The target is a bacterial dienelactone hydrolase domain-containing protein.

Target sequence: MPPGVTFHTSSTFDLRPFPRAELVYAGFSLGVLPAQKLAQARAGAQGARLFYSCVPVSEFGSAWPDGVPMQVHGMDADPIFAGEGDLDAARALVESTTTAELFLYPGDPHYFADSSLPSYDAAAAALLRHRTLAFLAIHPG

Starting nanobody, numbered sequentially along its chain: DVQLQESGGGLVQAGGSLRLSCAASGSIWNALRAGWWRQAPGKEREFVARIIGYKLLLLADSVKGRFTISIDSAENTLALQMNRLKPEDTAVYYCFAYAYETYWGQGTQVTVSS

Here is the predicted structure of the unmutated complex.
Amino acid sequence: MPPGVTFHTSSTFDLRPFPRAELVYAGFSLGVLPAQKLAQARAGAQGARLFYSCVPVSEFGSAWPDGVPMQVHGMDADPIFAGEGDLDAARALVESTTTAELFLYPGDPHYFADSSLPSYDAAAAALLRHRTLAFLAIHPG
Amino acid sequence: DVQLQESGGGLVQAGGSLRLSCAASGSIWNALRAGWWRQAPGKEREFVARIIGYKLLLLADSVKGRFTISIDSAENTLALQMNRLKPEDTAVYYCFAYAYETYWGQGTQVTVSS
Repeated sequence: MPPGVTFHTSSTFDLRPFPRAELVYAGFSLGVLPAQKLAQARAGAQGARLFYSCVPVSEFGSAWPDGVPMQVHGMDADPIFAGEGDLDAARALVESTTTAELFLYPGDPHYFADSSLPSYDAAAAALLRHRTLAFLAIHPG
Repeated sequence: DVQLQESGGGLVQAGGSLRLSCAASGSIWNALRAGWWRQAPGKEREFVARIIGYKLLLLADSVKGRFTISIDSAENTLALQMNRLKPEDTAVYYCFAYAYETYWGQGTQVTVSS
């Protein structure tokens, strides 16, 4: 794939503020499944950013690939993220992977960073955006 | 608008089995995160099991090895097979499905007698 190629997803994460993240896979809720699959299996993955969900690494391989940075973002009281195994999966991933981070936000909405939804939390979304910029500044490839 | 309806609850002796079903008013199971929570009298709701995309299963530790979750595409239902039931499994069982909104069923009572 030539330089500047964006990854394919049903949910387009707008990377225009971050043009150097062309091989970073991003997934939102159910979109986490293809993002983790690609990041775990595709050679040359430069990172992953998972929002509102995380499934166990074992669903797509034996371990998270060495040197592939990644972040998981979710609300600490979100019944889906925190109560149905995703947070446990994220903690296990961070515990086994030095290049993985978990960011918890206070609250319970699932889609907290989508400004088109009633679940939108402006403070959490702003912090998530700040952390996105920091991630891409550090992991340019 | 999606409506969920549980069935298959009832009274069973310890060691027995029950199969719960959750019917949906539309074809929702193939693209959604769905599963079961339960609530015993006087206790908080407890996660039981969930399935994503027909394949990604997770069961709570308290039911692993005894319960199985599946989607029956032909019947358009979510199922929970409960084997080797214990009195501790006595609760109202609720199915759920997530899309943009959370949908819950009305609940079905499971009572396990010793």

Every structure and every effect on binding described here comes from computation rather than experiment.

The first design introduces R33N into CDR1 of the starting nanobody, which serves as the reference until a design improves on it. Binder Arg33 lies against target Ile80 and forms salt bridges with target Glu84 and Asp86. The mutation is predicted to be harmful. No reliable complex is modelled, but asparagine is short and neutral and presumably cannot replace those salt bridges.

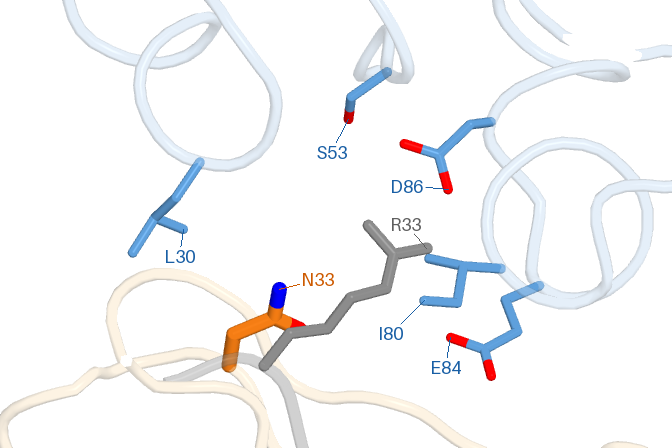
R33N is shown with the old side chain in gray, the new one in orange, and target residues, including Ile80, Glu84 and Asp86, in blue. Here and below, any dashes link polar atoms that lie close in one sampled model; only those that persist from model to model count as bonds in the text.

F96W enlarges a CDR3 residue whose ring rests on target Glu84. The result is a poorer predicted binder, and Phe96 stays. The nanobody cannot be placed with confidence, so crowding by the larger indole ring is only a possible explanation.

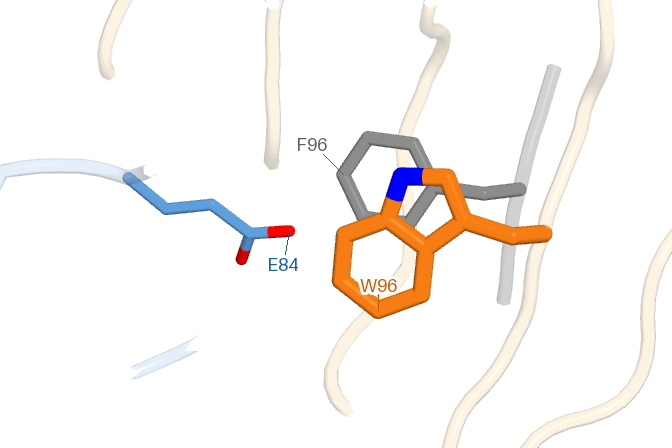
F96W is shown with target Glu84.

R33S puts serine in place of the binder arginine that contacts target Ile80, Glu84 and Asp86. This is a predicted loss, and the reference is unchanged. No dependable pose emerges; like asparagine, serine probably lacks the reach and charge to engage the two carboxylates.

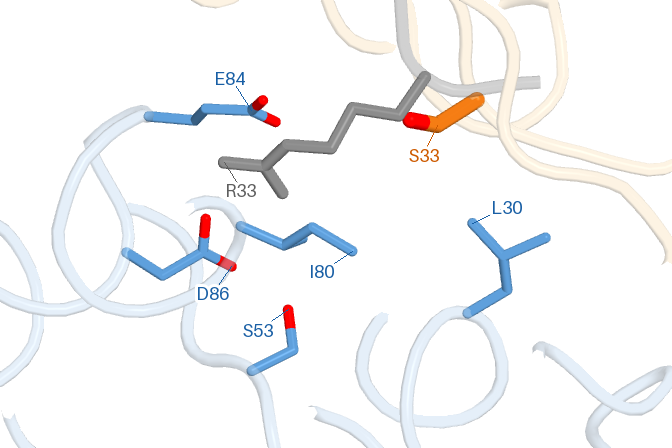
R33S is shown with target Leu30, Ser53, Ile80, Glu84 and Asp86.

In CDR3, Y100M replaces a tyrosine that only grazes target Tyr111. The mutation is predicted to be harmless, but brings no advantage and is not kept. Met100 makes the same marginal contact, which suggests that this side chain contributes little. Binder Tyr98 gains packing against target His110 and Tyr111, without evident benefit.

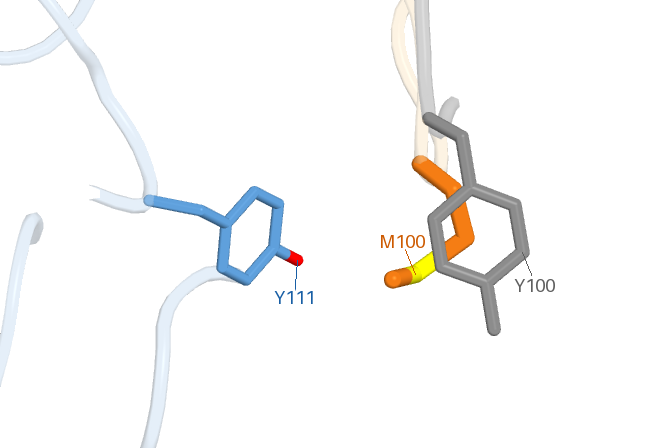
Y100M is shown with target Tyr111.

Y98K exchanges the CDR3 tyrosine lying against target Ile80 for a flexible, positively charged residue. Predicted binding is about the same, and the reference retains tyrosine. Lys98 also rests on Ile80, so the hydrocarbon part of its side chain may stand in for the ring.

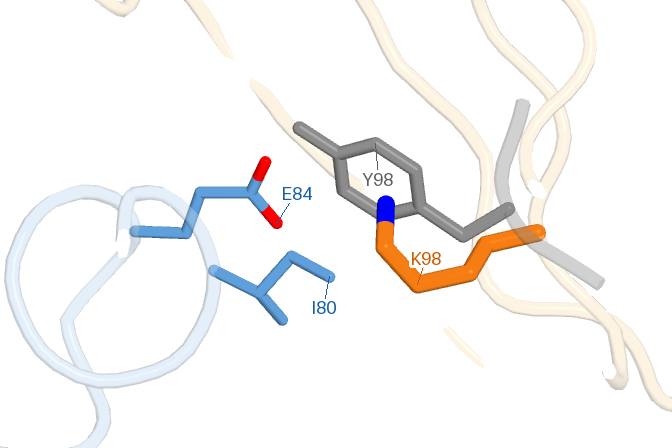
Y98K is shown with target Ile80 and Glu84.

The next design combines R50P in CDR2 with A99H in CDR3. Binder Arg50 lightly touches target Val55 and Glu84, while the backbone of binder Ala99 forms a hydrogen bond to target Tyr111. The pair is predicted to be tolerated, with no gain, and is not carried forward. The nanobody adopts a different pose, in which Pro50 brushes target Leu30 and His99 lies against target Glu84. The result therefore says little about either mutation in the original orientation.

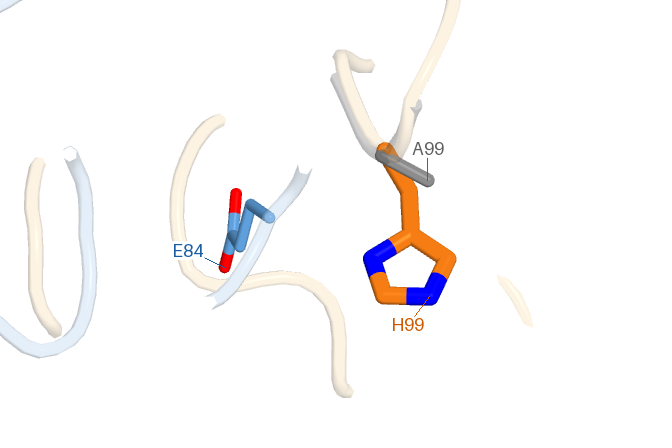
A99H is shown with target Glu84, with the old binder superimposed on the new pose.

R33K and A99Y together alter the binder arginine paired with target Glu84 and Asp86 and the alanine whose backbone bonds to target Tyr111. The combination is predicted to be damaging and is discarded. There is no trustworthy pose to inspect. Lysine keeps the charge but may not reproduce the broad hydrogen bonding of arginine, and tyrosine may be too bulky; either or both could be responsible.

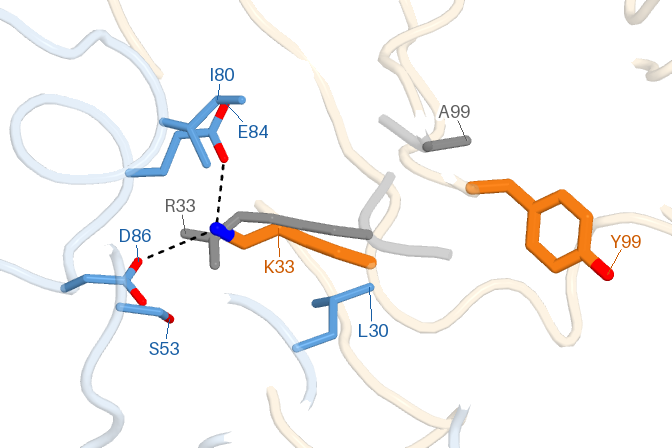
R33K and A99Y are shown with target residues including Ile80, Glu84 and Asp86.

Another pair, L56K and Y100W, changes a CDR2 leucine that contacts target Leu33 and Glu59 and the CDR3 tyrosine that skims target Tyr111. This design is a poorer predicted binder, so neither mutation is kept. Its placement on the target is uncertain. A charge beside Leu33 could be unfavorable, as could a larger ring at binder position 100, but the two effects cannot be separated.

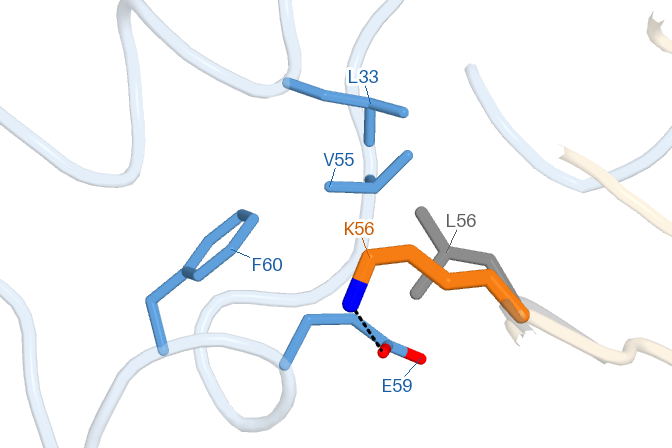
L56K is shown with target Leu33, Val55, Glu59 and Phe60.

A99W places the largest side chain at a binder position that contacts target Tyr111 through its backbone. The mutation is predicted to be harmful, and alanine remains. No convincing complex results, although one plausible reading is that the rigid indole cannot fit without displacing CDR3.

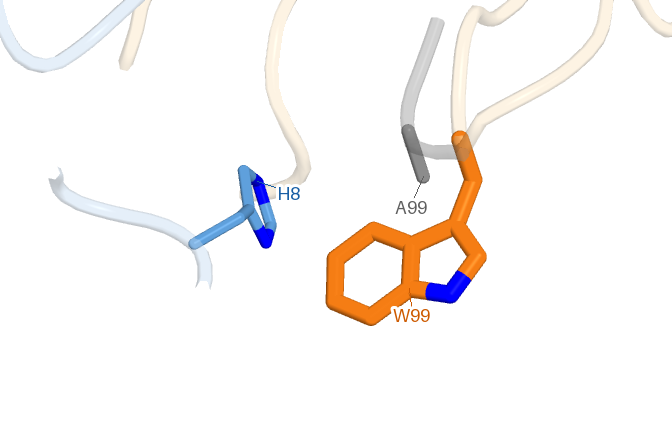
A99W is shown with target His8.

In CDR2, I52P replaces an isoleucine that just reaches target Leu30, Leu33 and Val55. A predicted loss follows, leaving the reference as it is. The binding mode is unresolved. Proline restricts the backbone and removes its amide hydrogen, so it may distort the loop while offering less surface to this hydrophobic patch.

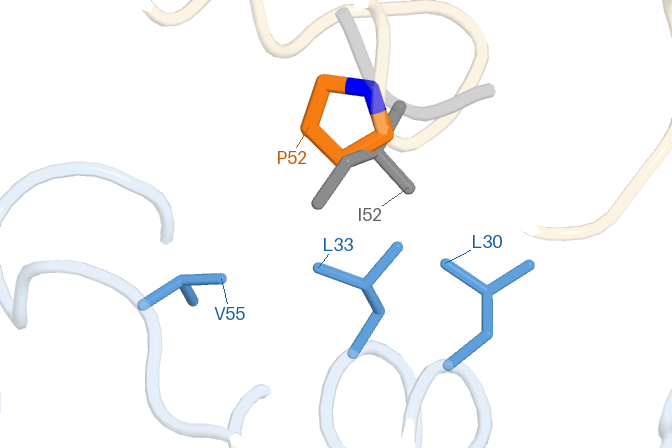
I52P is shown with target Leu30, Leu33 and Val55.

I52F substitutes an aromatic ring for the same isoleucine, with its tenuous contacts to target Leu30, Leu33 and Val55. The mutation is predicted to be helpful, and this design becomes the reference. Phe52 packs against each of those residues. The larger nonpolar side chain probably fills space that isoleucine leaves open, shielding more of the patch from water.

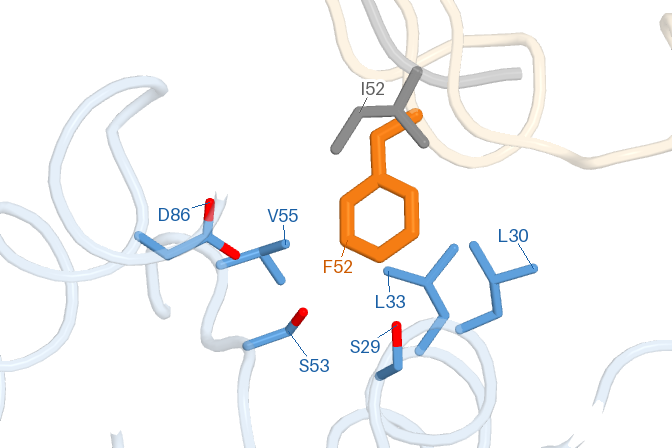
I52F is shown with target residues including Leu30, Leu33 and Val55.

Y100N shortens binder Tyr100, which in the reference containing Phe52 lies against target Thr9. The change is predicted to be neutral and is not adopted. Asn100 makes only glancing contact with target Tyr111 and Leu117, suggesting that the packing on Thr9 is dispensable.

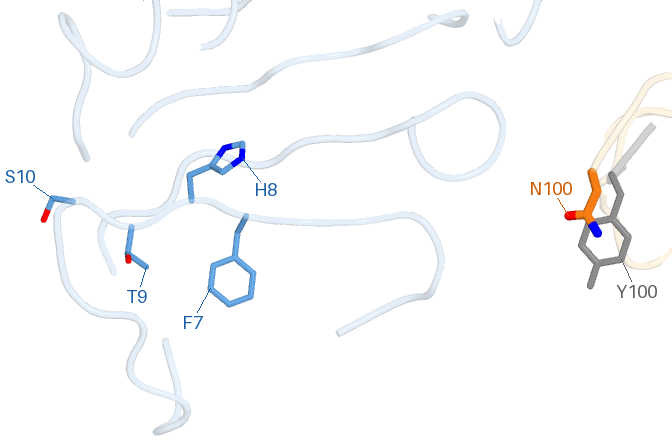
Y100N is shown with target Phe7, His8, Thr9 and Ser10.

A99L adds a branched aliphatic side chain where the binder backbone forms a hydrogen bond to target Tyr111. It is predicted to be harmless, without improving on the reference, which keeps alanine. Leu99 preserves the bond. A backbone contact can plausibly survive some variation in the side chain, though the tryptophan result suggests a limit.

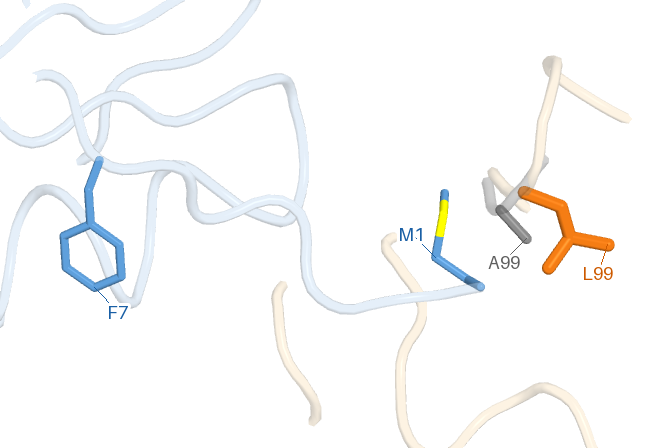
A99L is shown with target Met1 and Phe7.

L58N makes a CDR2 position polar. In the reference, binder Leu58 has only slight contact with target Glu84 and Gly85. The design is a better predicted binder and becomes the reference, carrying both I52F and L58N. Asn58 forms a hydrogen bond to the backbone of target Glu84. An amide probably suits this site because it can pair with a polar main-chain group, which leucine's side chain cannot do.

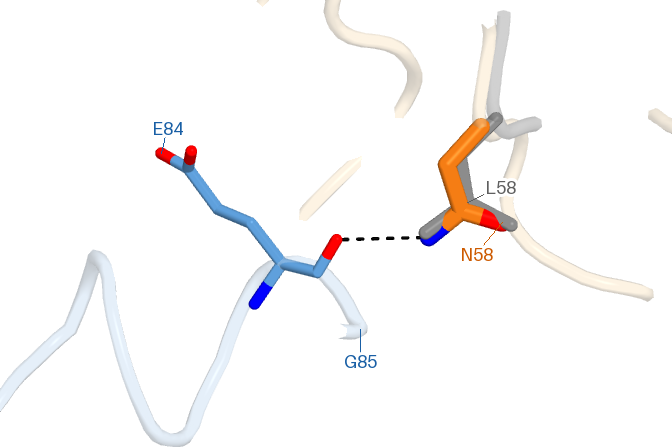
L58N is shown with target Glu84 and Gly85.

Y98L replaces the CDR3 tyrosine on target Ile80 with a smaller, wholly nonpolar side chain. This is a predicted gain, and the mutation joins the reference. Leu98 keeps the Ile80 contact and also packs against target His110 and Tyr111, while binder Leu32 gains contact with target Leu30. Compact, branched leucine may fit here better than tyrosine or lysine. The added contacts are not a full explanation, since Tyr98 also reaches His110 and Tyr111 in the Y100M design without benefit.

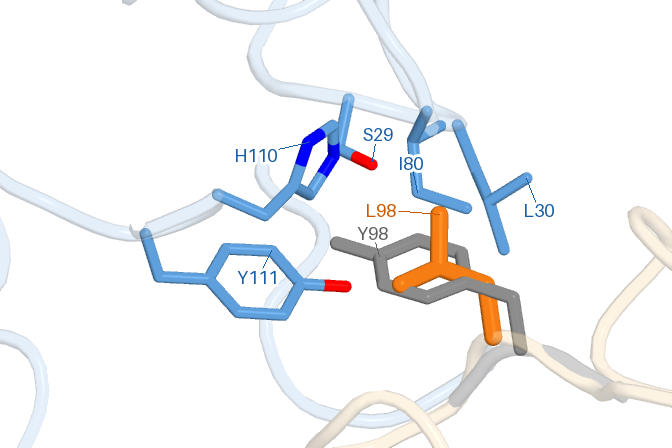
Y98L is shown with target residues including Ile80, His110 and Tyr111.

Y100L changes binder Tyr100, which now sits at the fringe of target Tyr111 and Leu117. Predicted binding is essentially unchanged, and tyrosine is retained. Leu100 touches the same residues just as lightly. Together with the methionine and asparagine results, this points to a peripheral position.

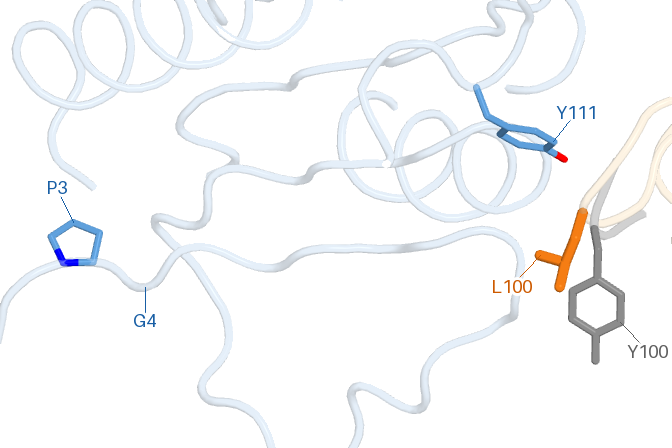
Y100L is shown with target Pro3, Gly4 and Tyr111.

L32E and L56V are introduced together. In CDR1, Leu32 rests on target Leu30, and in CDR2, Leu56 contacts target Leu33, Val55 and Glu59. The pair is predicted to be advantageous, and both mutations enter the reference. Glu32 forms hydrogen bonds to target Ser29 and Tyr111 while packing against Ser29 and Leu30, and Val56 keeps the partners of the leucine it replaces.

Other contacts shift as well. Binder Arg50 gains a salt bridge with target Asp86, whereas binder Arg33 loses a hydrogen bond to the backbone of target Ile80, and binder Trp37 loses its packing on target Pro79 and its hydrogen bond to target Glu84. Pairing a carboxylate with the serine and tyrosine hydroxyls is a plausible source of the gain, but neither mutation is tested alone, so the credit belongs to the pair.

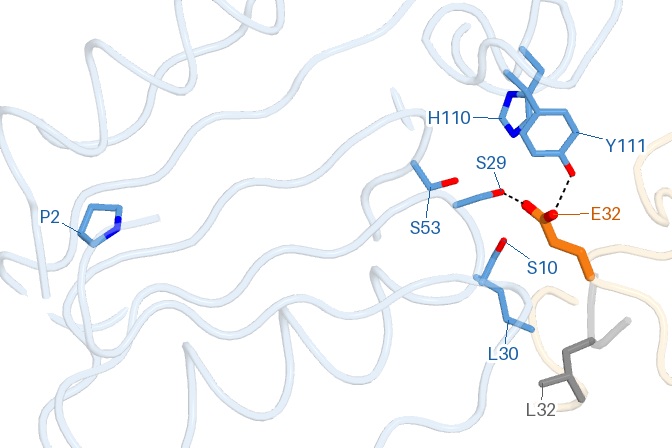
L32E is shown with target residues including Ser29, Leu30 and Tyr111.

L57K puts a positive charge at a CDR2 position where leucine scarcely meets target Glu59. The mutation is predicted to be tolerated, but offers no improvement and is left out. Lys57 remains in marginal contact and forms no salt bridge, suggesting that a nearby opposite charge is not enough without suitable geometry.

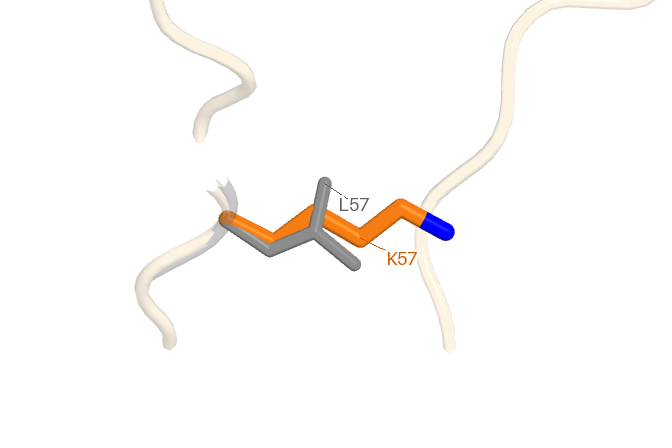
L57K is shown with no target residue close enough to be drawn.

The best design overall carries L32E, I52F, L56V, L58N and Y98L. It is a far better predicted binder than the starting nanobody, and its interface is modelled with confidence.

Final sequence: DVQLQESGGGLVQAGGSLRLSCAASGSIWNAERAGWWRQAPGKEREFVARIFGYKVLNLADSVKGRFTISIDSAENTLALQMNRLKPEDTAVYYCFALAYETYWGQGTQVTVSS

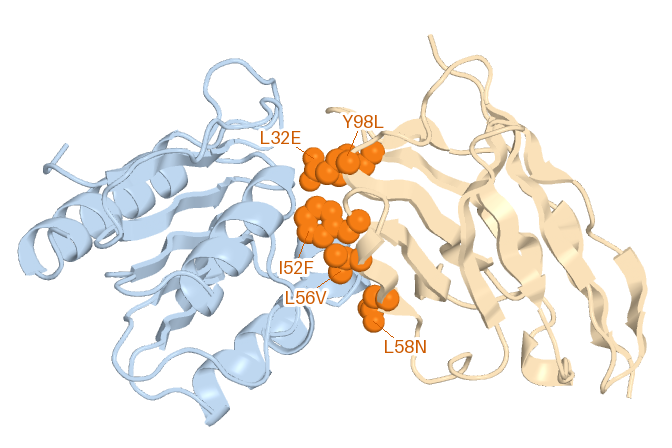
The final complex is shown with the target in pale blue, the binder in pale orange, and the side chains that differ from the start as orange spheres.

For this target, the predictions favor a binder that meets the acidic pair Glu84 and Asp86 with positive charge. Binder Arg33 forms salt bridges with both, and binder Arg50 adds one to Asp86. The binder's aromatic Trp37, Phe47 and Phe96 pack around target Glu84, while a small polar side chain, asparagine at binder position 58, bonds to that residue's backbone.

On the nonpolar surfaces, the predictions favor side chains of matching size: phenylalanine at binder position 52 against target Leu30, Leu33 and Val55, and leucine at binder position 98 against target Ile80 and Tyr111. Binder Glu32, bonded to target Ser29 and Tyr111, is favored in combination with binder Val56 beside target Leu33 and Val55. The single mutations tried at binder positions 57 and 100 make little predicted difference.

The binder changes that the predictions disfavor are short neutral residues at position 33, proline at 52, and tryptophan at 96 or 99. R33K with A99Y and L56K with Y100W are also best avoided, although that evidence applies only to the pairs.